A nanobody against a centromere protein from Pseudomonadota

This site on a bacterial centromere protein poses a mixed chemical problem. Its strands carry hydrophobic side chains, while its loops are rich in lysine and arginine, so a binder has to cover a greasy surface and also accommodate charges that are costly to take out of water. All structures and binding outcomes here come from a computational model, and none is measured.

Target sequence: MKTYQGSCHCGEIQFEIDSELKSALKCDCSLCRKKNALMVGVHESQFRLISGADSLATYQWNMKIAKHHFCKICGIYTFHRRRSKPDEYGVNFFCLDNADIEPDQLQTERVHGSKLSVAD

Starting nanobody: EVQLVESGGGLVQPGRSLTLSCAASGFTFSDYNLGWYRQAPGKQRELVAAIEDSSTYYADSVKGRFTISRDNAKNSIYLQMNSLRPEDTALYYCAADKRYSIKFYWGQGTQVTVSS

The two are predicted to dock like this:
Amino acid sequence: MKTYQGSCHCGEIQFEIDSELKSALKCDCSLCRKKNALMVGVHESQFRLISGADSLATYQWNMKIAKHHFCKICGIYTFHRRRSKPDEYGVNFFCLDNADIEPDQLQTERVHGSKLSVAD
Amino acid sequence: EVQLVESGGGLVQPGRSLTLSCAASGFTFSDYNLGWYRQAPGKQRELVAAIEDSSTYYADSVKGRFTISRDNAKNSIYLQMNSLRPEDTALYYCAADKRYSIKFYWGQGTQVTVSS
């Protein structure tokens, strides 16, 4: 279990997660296909927004249950609250500044967002 | 400060009904998507029902048995649970999800136990 620092590109959004960074999710819903991000699931108690709440843009679709957060300055997709596990966030792996593994070292699993959730 | 207070849980026999209530304070409901979630022992928390303006959502396992409703004047939402089954046994949480924001609030939960 390590603490990882995360940020958008311009630095306006700063956050932290506690994670083992062993696995990641790739959802096949229409939004997830377009964002093409590798997401790490973390419990909300292991997620902390450090700064930049006012710089978040939020996109919601498909009954507006799922919330996707971007930096409104640089456009980077940072994290979202998961619909299928509503006490978890999905965090963009590539926003983690001190990740000490390559993305191909993660065990990746697909999530079919069209059946149980709109997007994760 | 934002507070969500659930009430109405209890022990009931299968086939009976319960109504859960959630009173909110510290914010205006019109800015939020509201919902009921539940967590059974050893299970992940799951969305049971949600309400946004006039639109409602229900999990497949509760469709036709549960009804969510909202009273904006009382800052309250309700879950009418009919034809209760043992598998509905769970801790039920009210949640308020501010639209276009990171803000999301859980209630403390109210226990519903369905057994003979």
């Amino acid at each position: 279990m390590k603490t990882y620092q995360g940020s958008c590109h311009c630095g306006e959004i700063q956050f932290e997660i506690d994670s083992e960074l062993k696995s990641a999710l790739k959802c096949d819903c229409s939004l997830c296909r377009k964002k093409n991000a590798l997401m790490v699931g973390v419990h909300e108690s292991q997620f902390r927004l450090i700064s930049g709440a006012d710089s978040l843009a939020t996109y919601q679709w498909n009954m507006k249950i799922a919330k996707h957060h971007f930096c409104k300055i640089c456009g980077i997709y940072t994290f979202h609250r998961r619909r299928s596990k509503p006490d978890e966030y999905g965090v963009n792996f590539f926003c983690l500044d001190n990740a000490d593994i390559e993305p191909d070292q993660l065990q990746t699993e697909r999530v079919h967002g069209s059946k149980l959730s709109v997007a994760d | 400060e934002v507070q969500l207070v659930e009430s109405g849980g209890g022990l009931v026999q299968p086939g009976r009904s319960l109504t859960l209530s959630c009173a909110a304070s510290g914010f205006t409901f019109s800015d939020y998507n509201l919902g009921w979630y539940r967590q059974a022992p050893g299970k992940q928390r799951e969305l049971v029902a949600a309400i946004e303006d006039s639109s409602t959502y229900y999990a497949d396992s509760v469709k036709g048995r549960f009804t969510i409703s909202r009273d904006n004047a009382k800052n309250s939402i309700y879950l009418q649970m009919n034809s209760l089954r043992p598998e509905d046994t769970a801790l039920y949480y009210c949640a308020a999800d501010k639209r276009y924001s990171i803000k999301f609030y859980w209630g403390q939960g109210t226990q519903v136990t369905v057994s003979s």

Residues are numbered sequentially along each chain, not by an antibody scheme.

Mutant 1. When Tyr57Phe is modeled, the complex is about as stable as before. The CDR2 ring still lies against target Met63 and trades Ile65 for Ser117, which suggests that its hydroxyl adds little. The starting design stays.

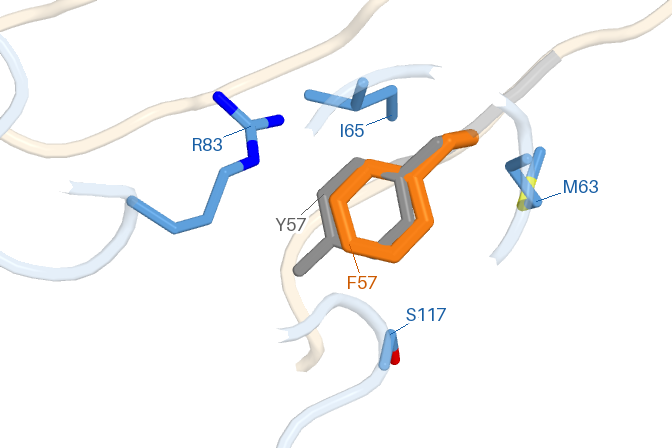
Tyr57Phe, with the old side chain gray, the new one orange, and target Met63, Ile65, Arg83 and Ser117 blue. In every panel, a dashed line is a polar contact in that particular model; the description keeps to bonds found in a majority of the models.

Mutant 2. The predicted interface after Ile102Tyr is less stable. In CDR3, isoleucine nestles against target Leu49, Leu56, His69 and Phe79. The larger, more polar tyrosine may fit this patch poorly, but the mutant cannot be placed reliably enough to tell. Isoleucine stays.

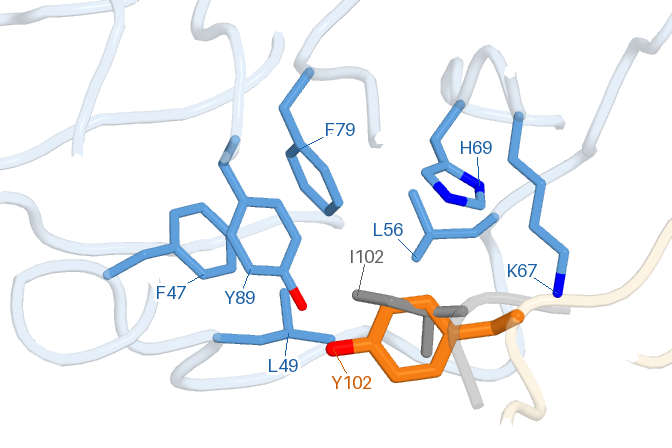
Ile102Tyr with target Leu49, Leu56, His69 and Phe79.

Mutant 3. Owing to Leu34Met, the modeled complex strengthens. Neither side chain at this CDR1 position touches the target steadily, and binder Glu52 stops packing against target Lys64, so the contacts do not explain the gain. An effect on the nanobody's own packing is possible. Met34 is carried forward.

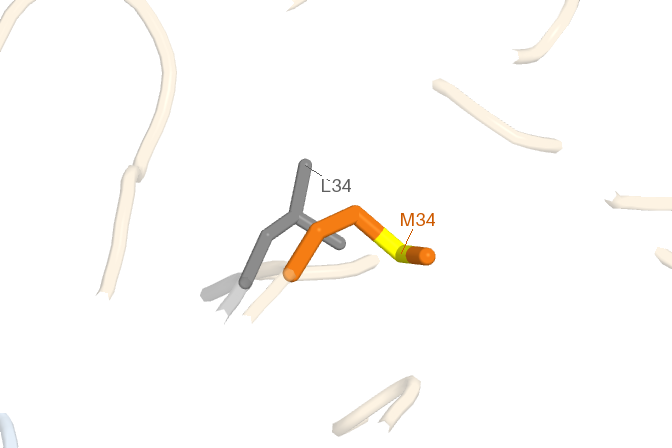
Leu34Met, with no target residue near enough to draw.

Mutant 4. Predicted binding for Phe104Gln seems far weaker than for the best design so far. The CDR3 phenylalanine rests on target Arg81, whereas the glutamine mutant has no dependable placement. Aromatic rings pair well with arginine, and a flexible amide probably cannot supply the same surface. The change is dropped.

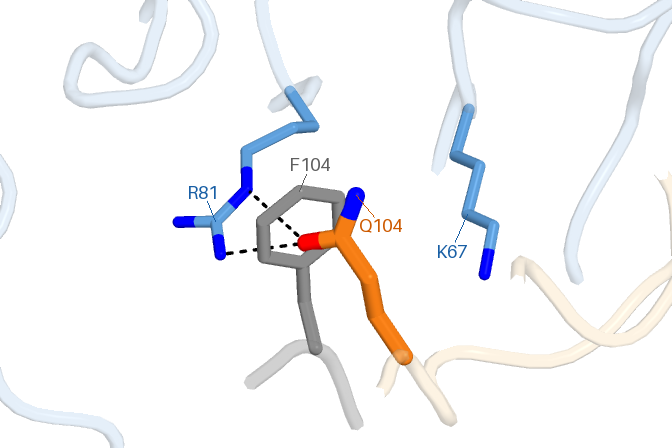
Phe104Gln with target Lys67 and Arg81.

Mutant 5. When Ile102Tyr is modeled with Met34 present, the complex is destabilized. Tyrosine keeps the isoleucine's contacts with target Phe47, Leu49, Leu56, His69 and Phe79, and also reaches Tyr89. Shape or polarity apparently matters more here than reach, and isoleucine is retained.

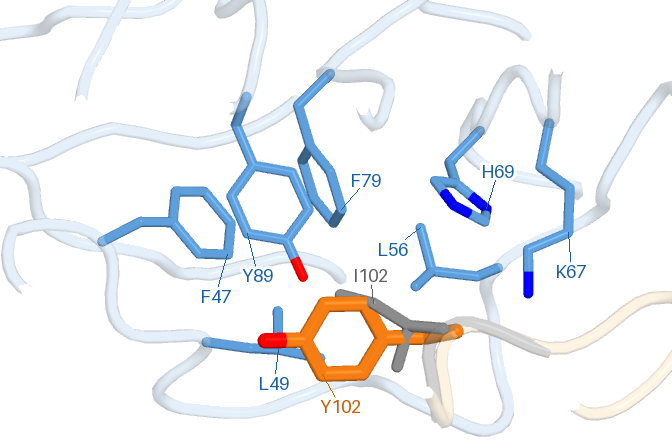
Ile102Tyr among target Phe47, Leu49, Leu56, His69, Phe79 and Tyr89.

Mutant 6. The computed interface after Glu52Phe is less stable. This CDR2 position gives up a salt bridge with target Lys64 to lean on Ile65, and binder Ile102 loses touch with target Leu49. The new hydrophobic contact seems not to repay those losses, and Glu52 stays.

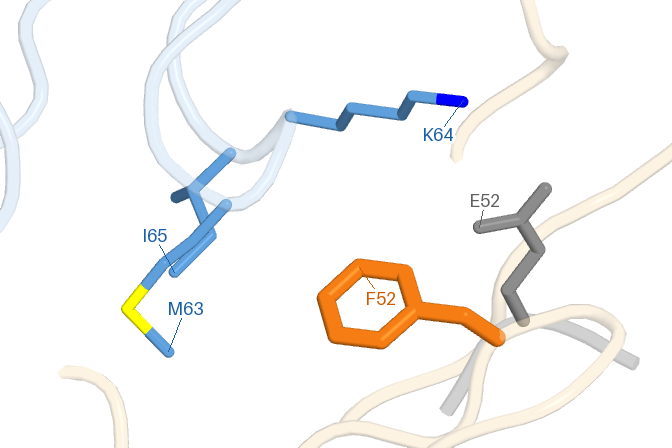
Glu52Phe with target Met63, Lys64 and Ile65.

Mutant 7. With Tyr100Asn, the complex is predicted to strengthen. A backbone hydrogen bond from this CDR3 residue to target Gln60 disappears, and asparagine only grazes target Thr58. These contacts do not account for the gain, though the smaller residue might suit the loop's shape. Asn100 joins Met34 in the best design so far.

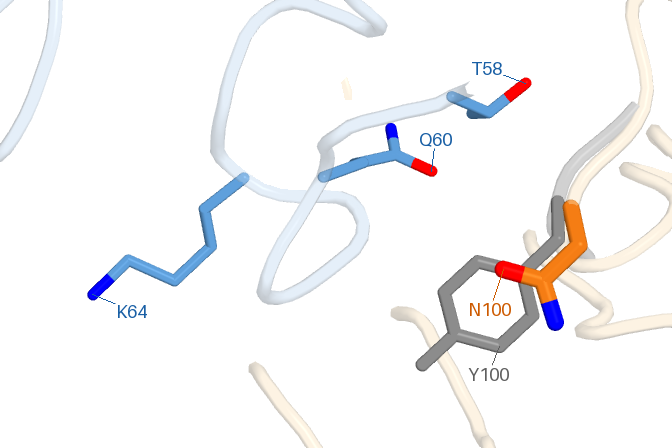
Tyr100Asn with target Thr58, Gln60 and Lys64.

Mutant 8. Computed binding for Gly35His is weaker than for the best design so far. The CDR1 glycine brushes target Met63, and histidine merely brushes Ile65. Elsewhere, binder Glu52, Asp97 and Ser101 gain polar links to target Lys64, Gln60 and Thr58, respectively, so the contacts leave the loss unexplained. The ring may crowd the nanobody itself. Glycine is kept.

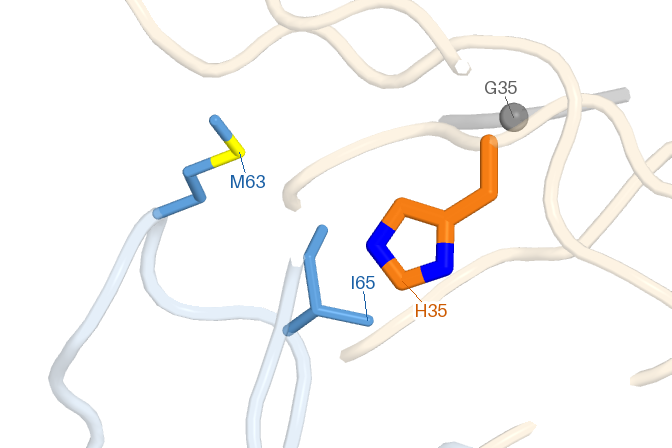
Gly35His with target Met63 and Ile65.

Mutant 9. When Asn33Asp is modeled, the complex is stabilized. This CDR1 residue exchanges packing against target Met63 for a salt bridge with Lys67, and the nanobody shifts. Binder Glu52 now meets target Met63 and binder Tyr57 reaches target Val118, while binder Lys98 and Ser101 lose their backbone hydrogen bonds to Lys67. Charge pairing is a likely source of the gain, although the shift may contribute. Asp33 is carried forward.

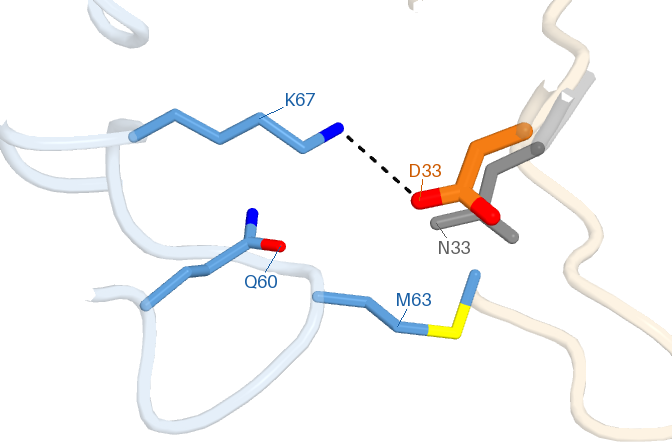
Asn33Asp with target Gln60, Met63 and Lys67.

Mutant 10. The interface after Lys98Thr is expected to be far less stable. The CDR3 lysine only skims target Lys67, too little to explain such a loss, and the mutant's position on the target is uncertain. A beta-branched residue may distort the loop. Lysine stays.

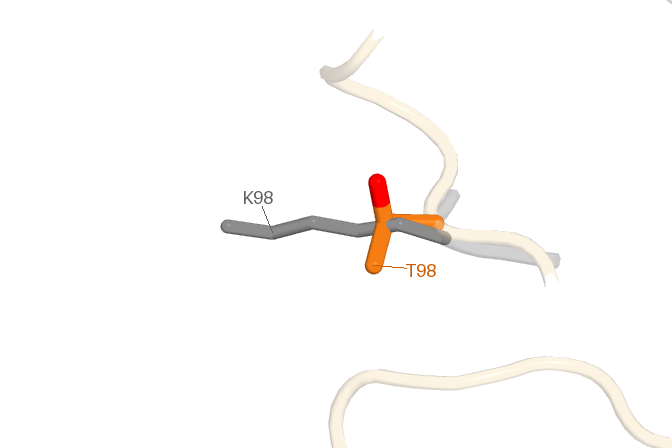
Lys98Thr laid onto the earlier design's pose, with no target residue near enough to draw.

Mutant 11. Owing to Asn100Tyr, the modeled complex weakens. Where asparagine hardly meets target Thr58, the restored tyrosine packs against it and recovers the backbone hydrogen bond to Gln60. The better-connected residue again fares worse, perhaps through a cost within the loop. Asn100 remains.

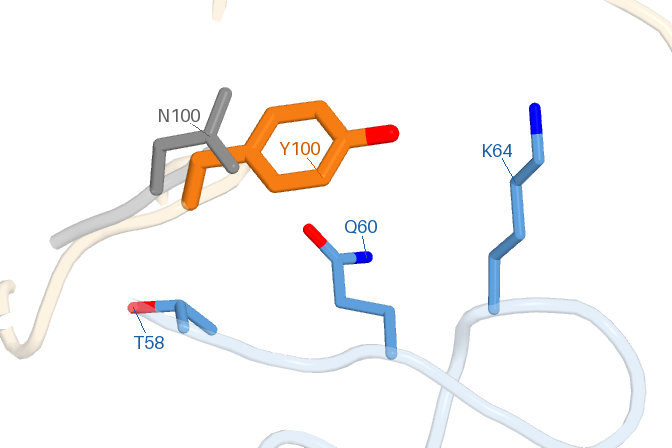
Asn100Tyr with target Thr58, Gln60 and Lys64.

Mutant 12. Predicted binding for Ala50Asn seems weaker than for the best design so far. The CDR2 alanine lightly touches target Met63 and Arg83, whereas asparagine settles against Ile65, as do binder Leu47 and Tyr57. Meanwhile, binder Glu52 leaves target Met63 and Tyr57 leaves target Lys64. A larger, polar group seems to disturb the local fit, and the change is dropped.

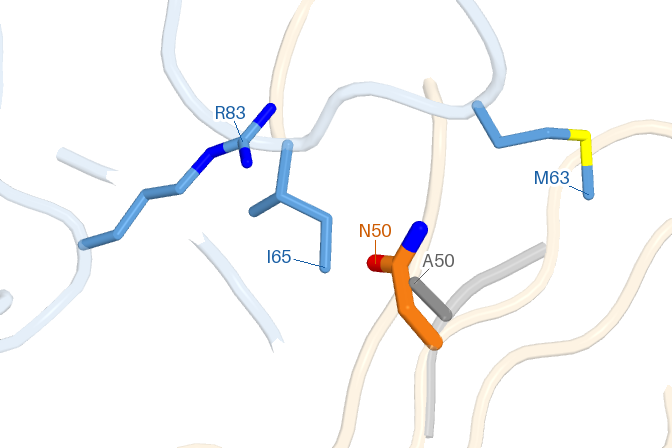
Ala50Asn with target Met63, Ile65 and Arg83.

Mutant 13. When Ser101Leu is modeled, the complex is greatly destabilized. Serine makes a backbone hydrogen bond to target Thr58, and no trustworthy arrangement emerges with leucine. Its bulk may disrupt the stretch of CDR3 that presents Ile102. Serine is kept.

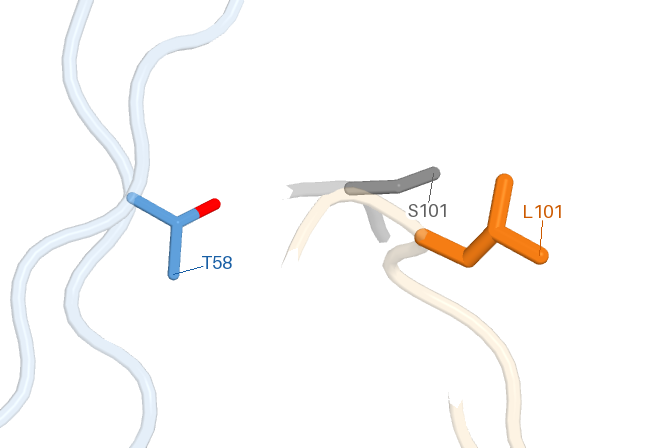
Ser101Leu with target Thr58.

Mutant 14. The predicted interface after Glu52Leu is less stable. Glutamate lies against target Met63, while leucine lies against Lys64, which binder Tyr57 leaves. Binder Leu47 and Tyr57 pick up target Ile65, and binder Lys98 regains its backbone hydrogen bond to target Lys67, but binder Asp33 loses its salt bridge. As with phenylalanine, removing an acid beside this basic loop probably carries a cost. Glu52 stays.

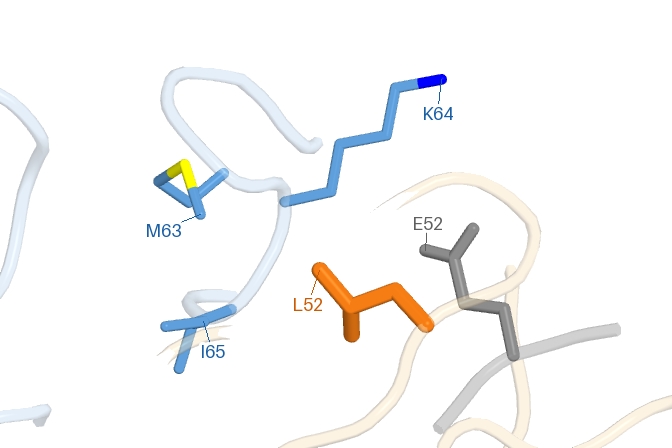
Glu52Leu with target Met63, Lys64 and Ile65.

Mutant 15. With Ile102Tyr, now alongside Asp33, Met34 and Asn100, the computed complex weakens sharply. Tyrosine gains target His69 but loses Phe47 and Tyr89, and binder Arg45 and Tyr57 stop packing against target Asp87 and Val118, respectively. In each background tried, this patch seems to suit the compact aliphatic side chain better. Isoleucine remains.

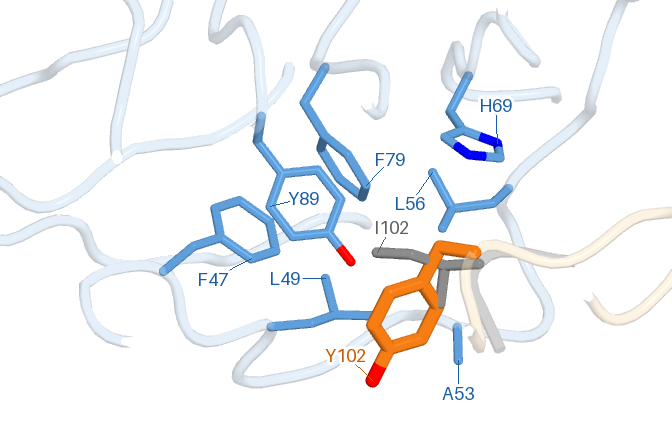
Ile102Tyr with target Phe47, Leu49, Leu56, His69, Phe79 and Tyr89.

Mutant 16. Predicted binding for Asp33Glu is stronger than for the best design so far. Glutamate keeps the salt bridge with target Lys67, adds one with Arg83 and rests against Met63, which binder Glu52 releases. The extra methylene plausibly lets one carboxylate reach both basic residues. Glu33 is kept.

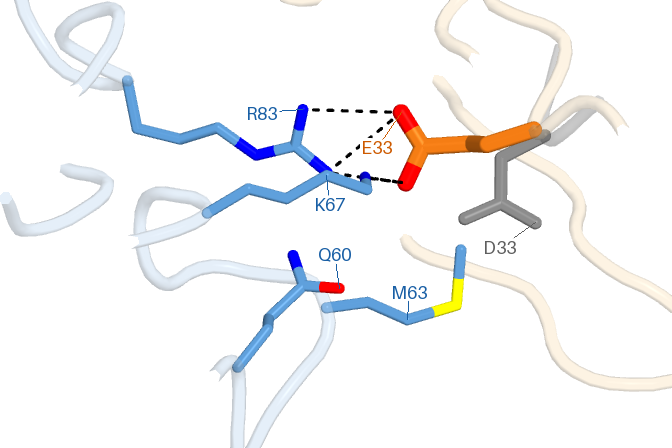
Asp33Glu with target Gln60, Met63, Lys67 and Arg83.

The best design overall is Asn33Glu+Leu34Met+Tyr100Asn. It is predicted to bind far better than the starting nanobody, and its interface is modeled with confidence.

Final nanobody: EVQLVESGGGLVQPGRSLTLSCAASGFTFSDYEMGWYRQAPGKQRELVAAIEDSSTYYADSVKGRFTISRDNAKNSIYLQMNSLRPEDTALYYCAADKRNSIKFYWGQGTQVTVSS

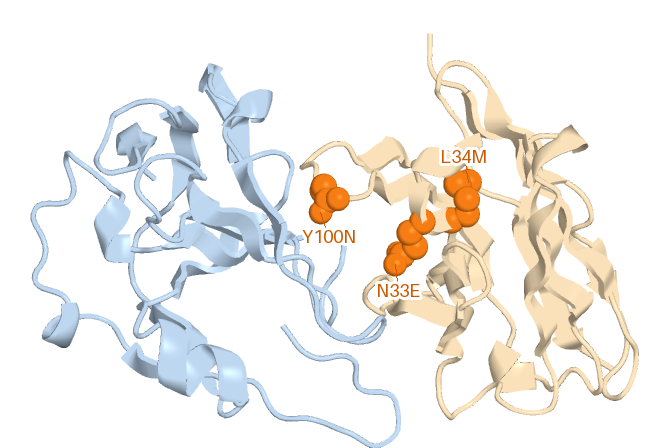
The whole final complex, with the target pale blue, the binder pale orange and the side chains that differ from the start as orange spheres.

The predictions favor acids facing the target's basic loops. Binder Glu33 and Asp97 both pair with target Lys67 and Arg83, and at position 33 glutamate outperforms aspartate, which outperforms asparagine. They also favor a compact hydrophobe, Ile102, on target Phe47, Leu49, Leu56, Phe79 and Tyr89, and an aromatic ring, Phe104, on target Arg81. Binder framework residues Tyr37, Gln44, Arg45 and Trp106 hold the target loop from Ser84 to Asp87, though no mutant tests them. At binder position 57, tyrosine and phenylalanine do about equally well in the starting design.

Binder positions with little direct contact matter too: Met34 and Asn100 are preferred, for reasons the contacts do not reveal. The predictions argue against hydrophobic replacements for Glu52, against tyrosine at 102, and against enlarging Gly35 to histidine or Ala50 to asparagine. Glutamine at 104, threonine at 98 and leucine at 101 each bring a large predicted loss, suggesting that both the packing residues of CDR3 and the loop that presents them should be preserved.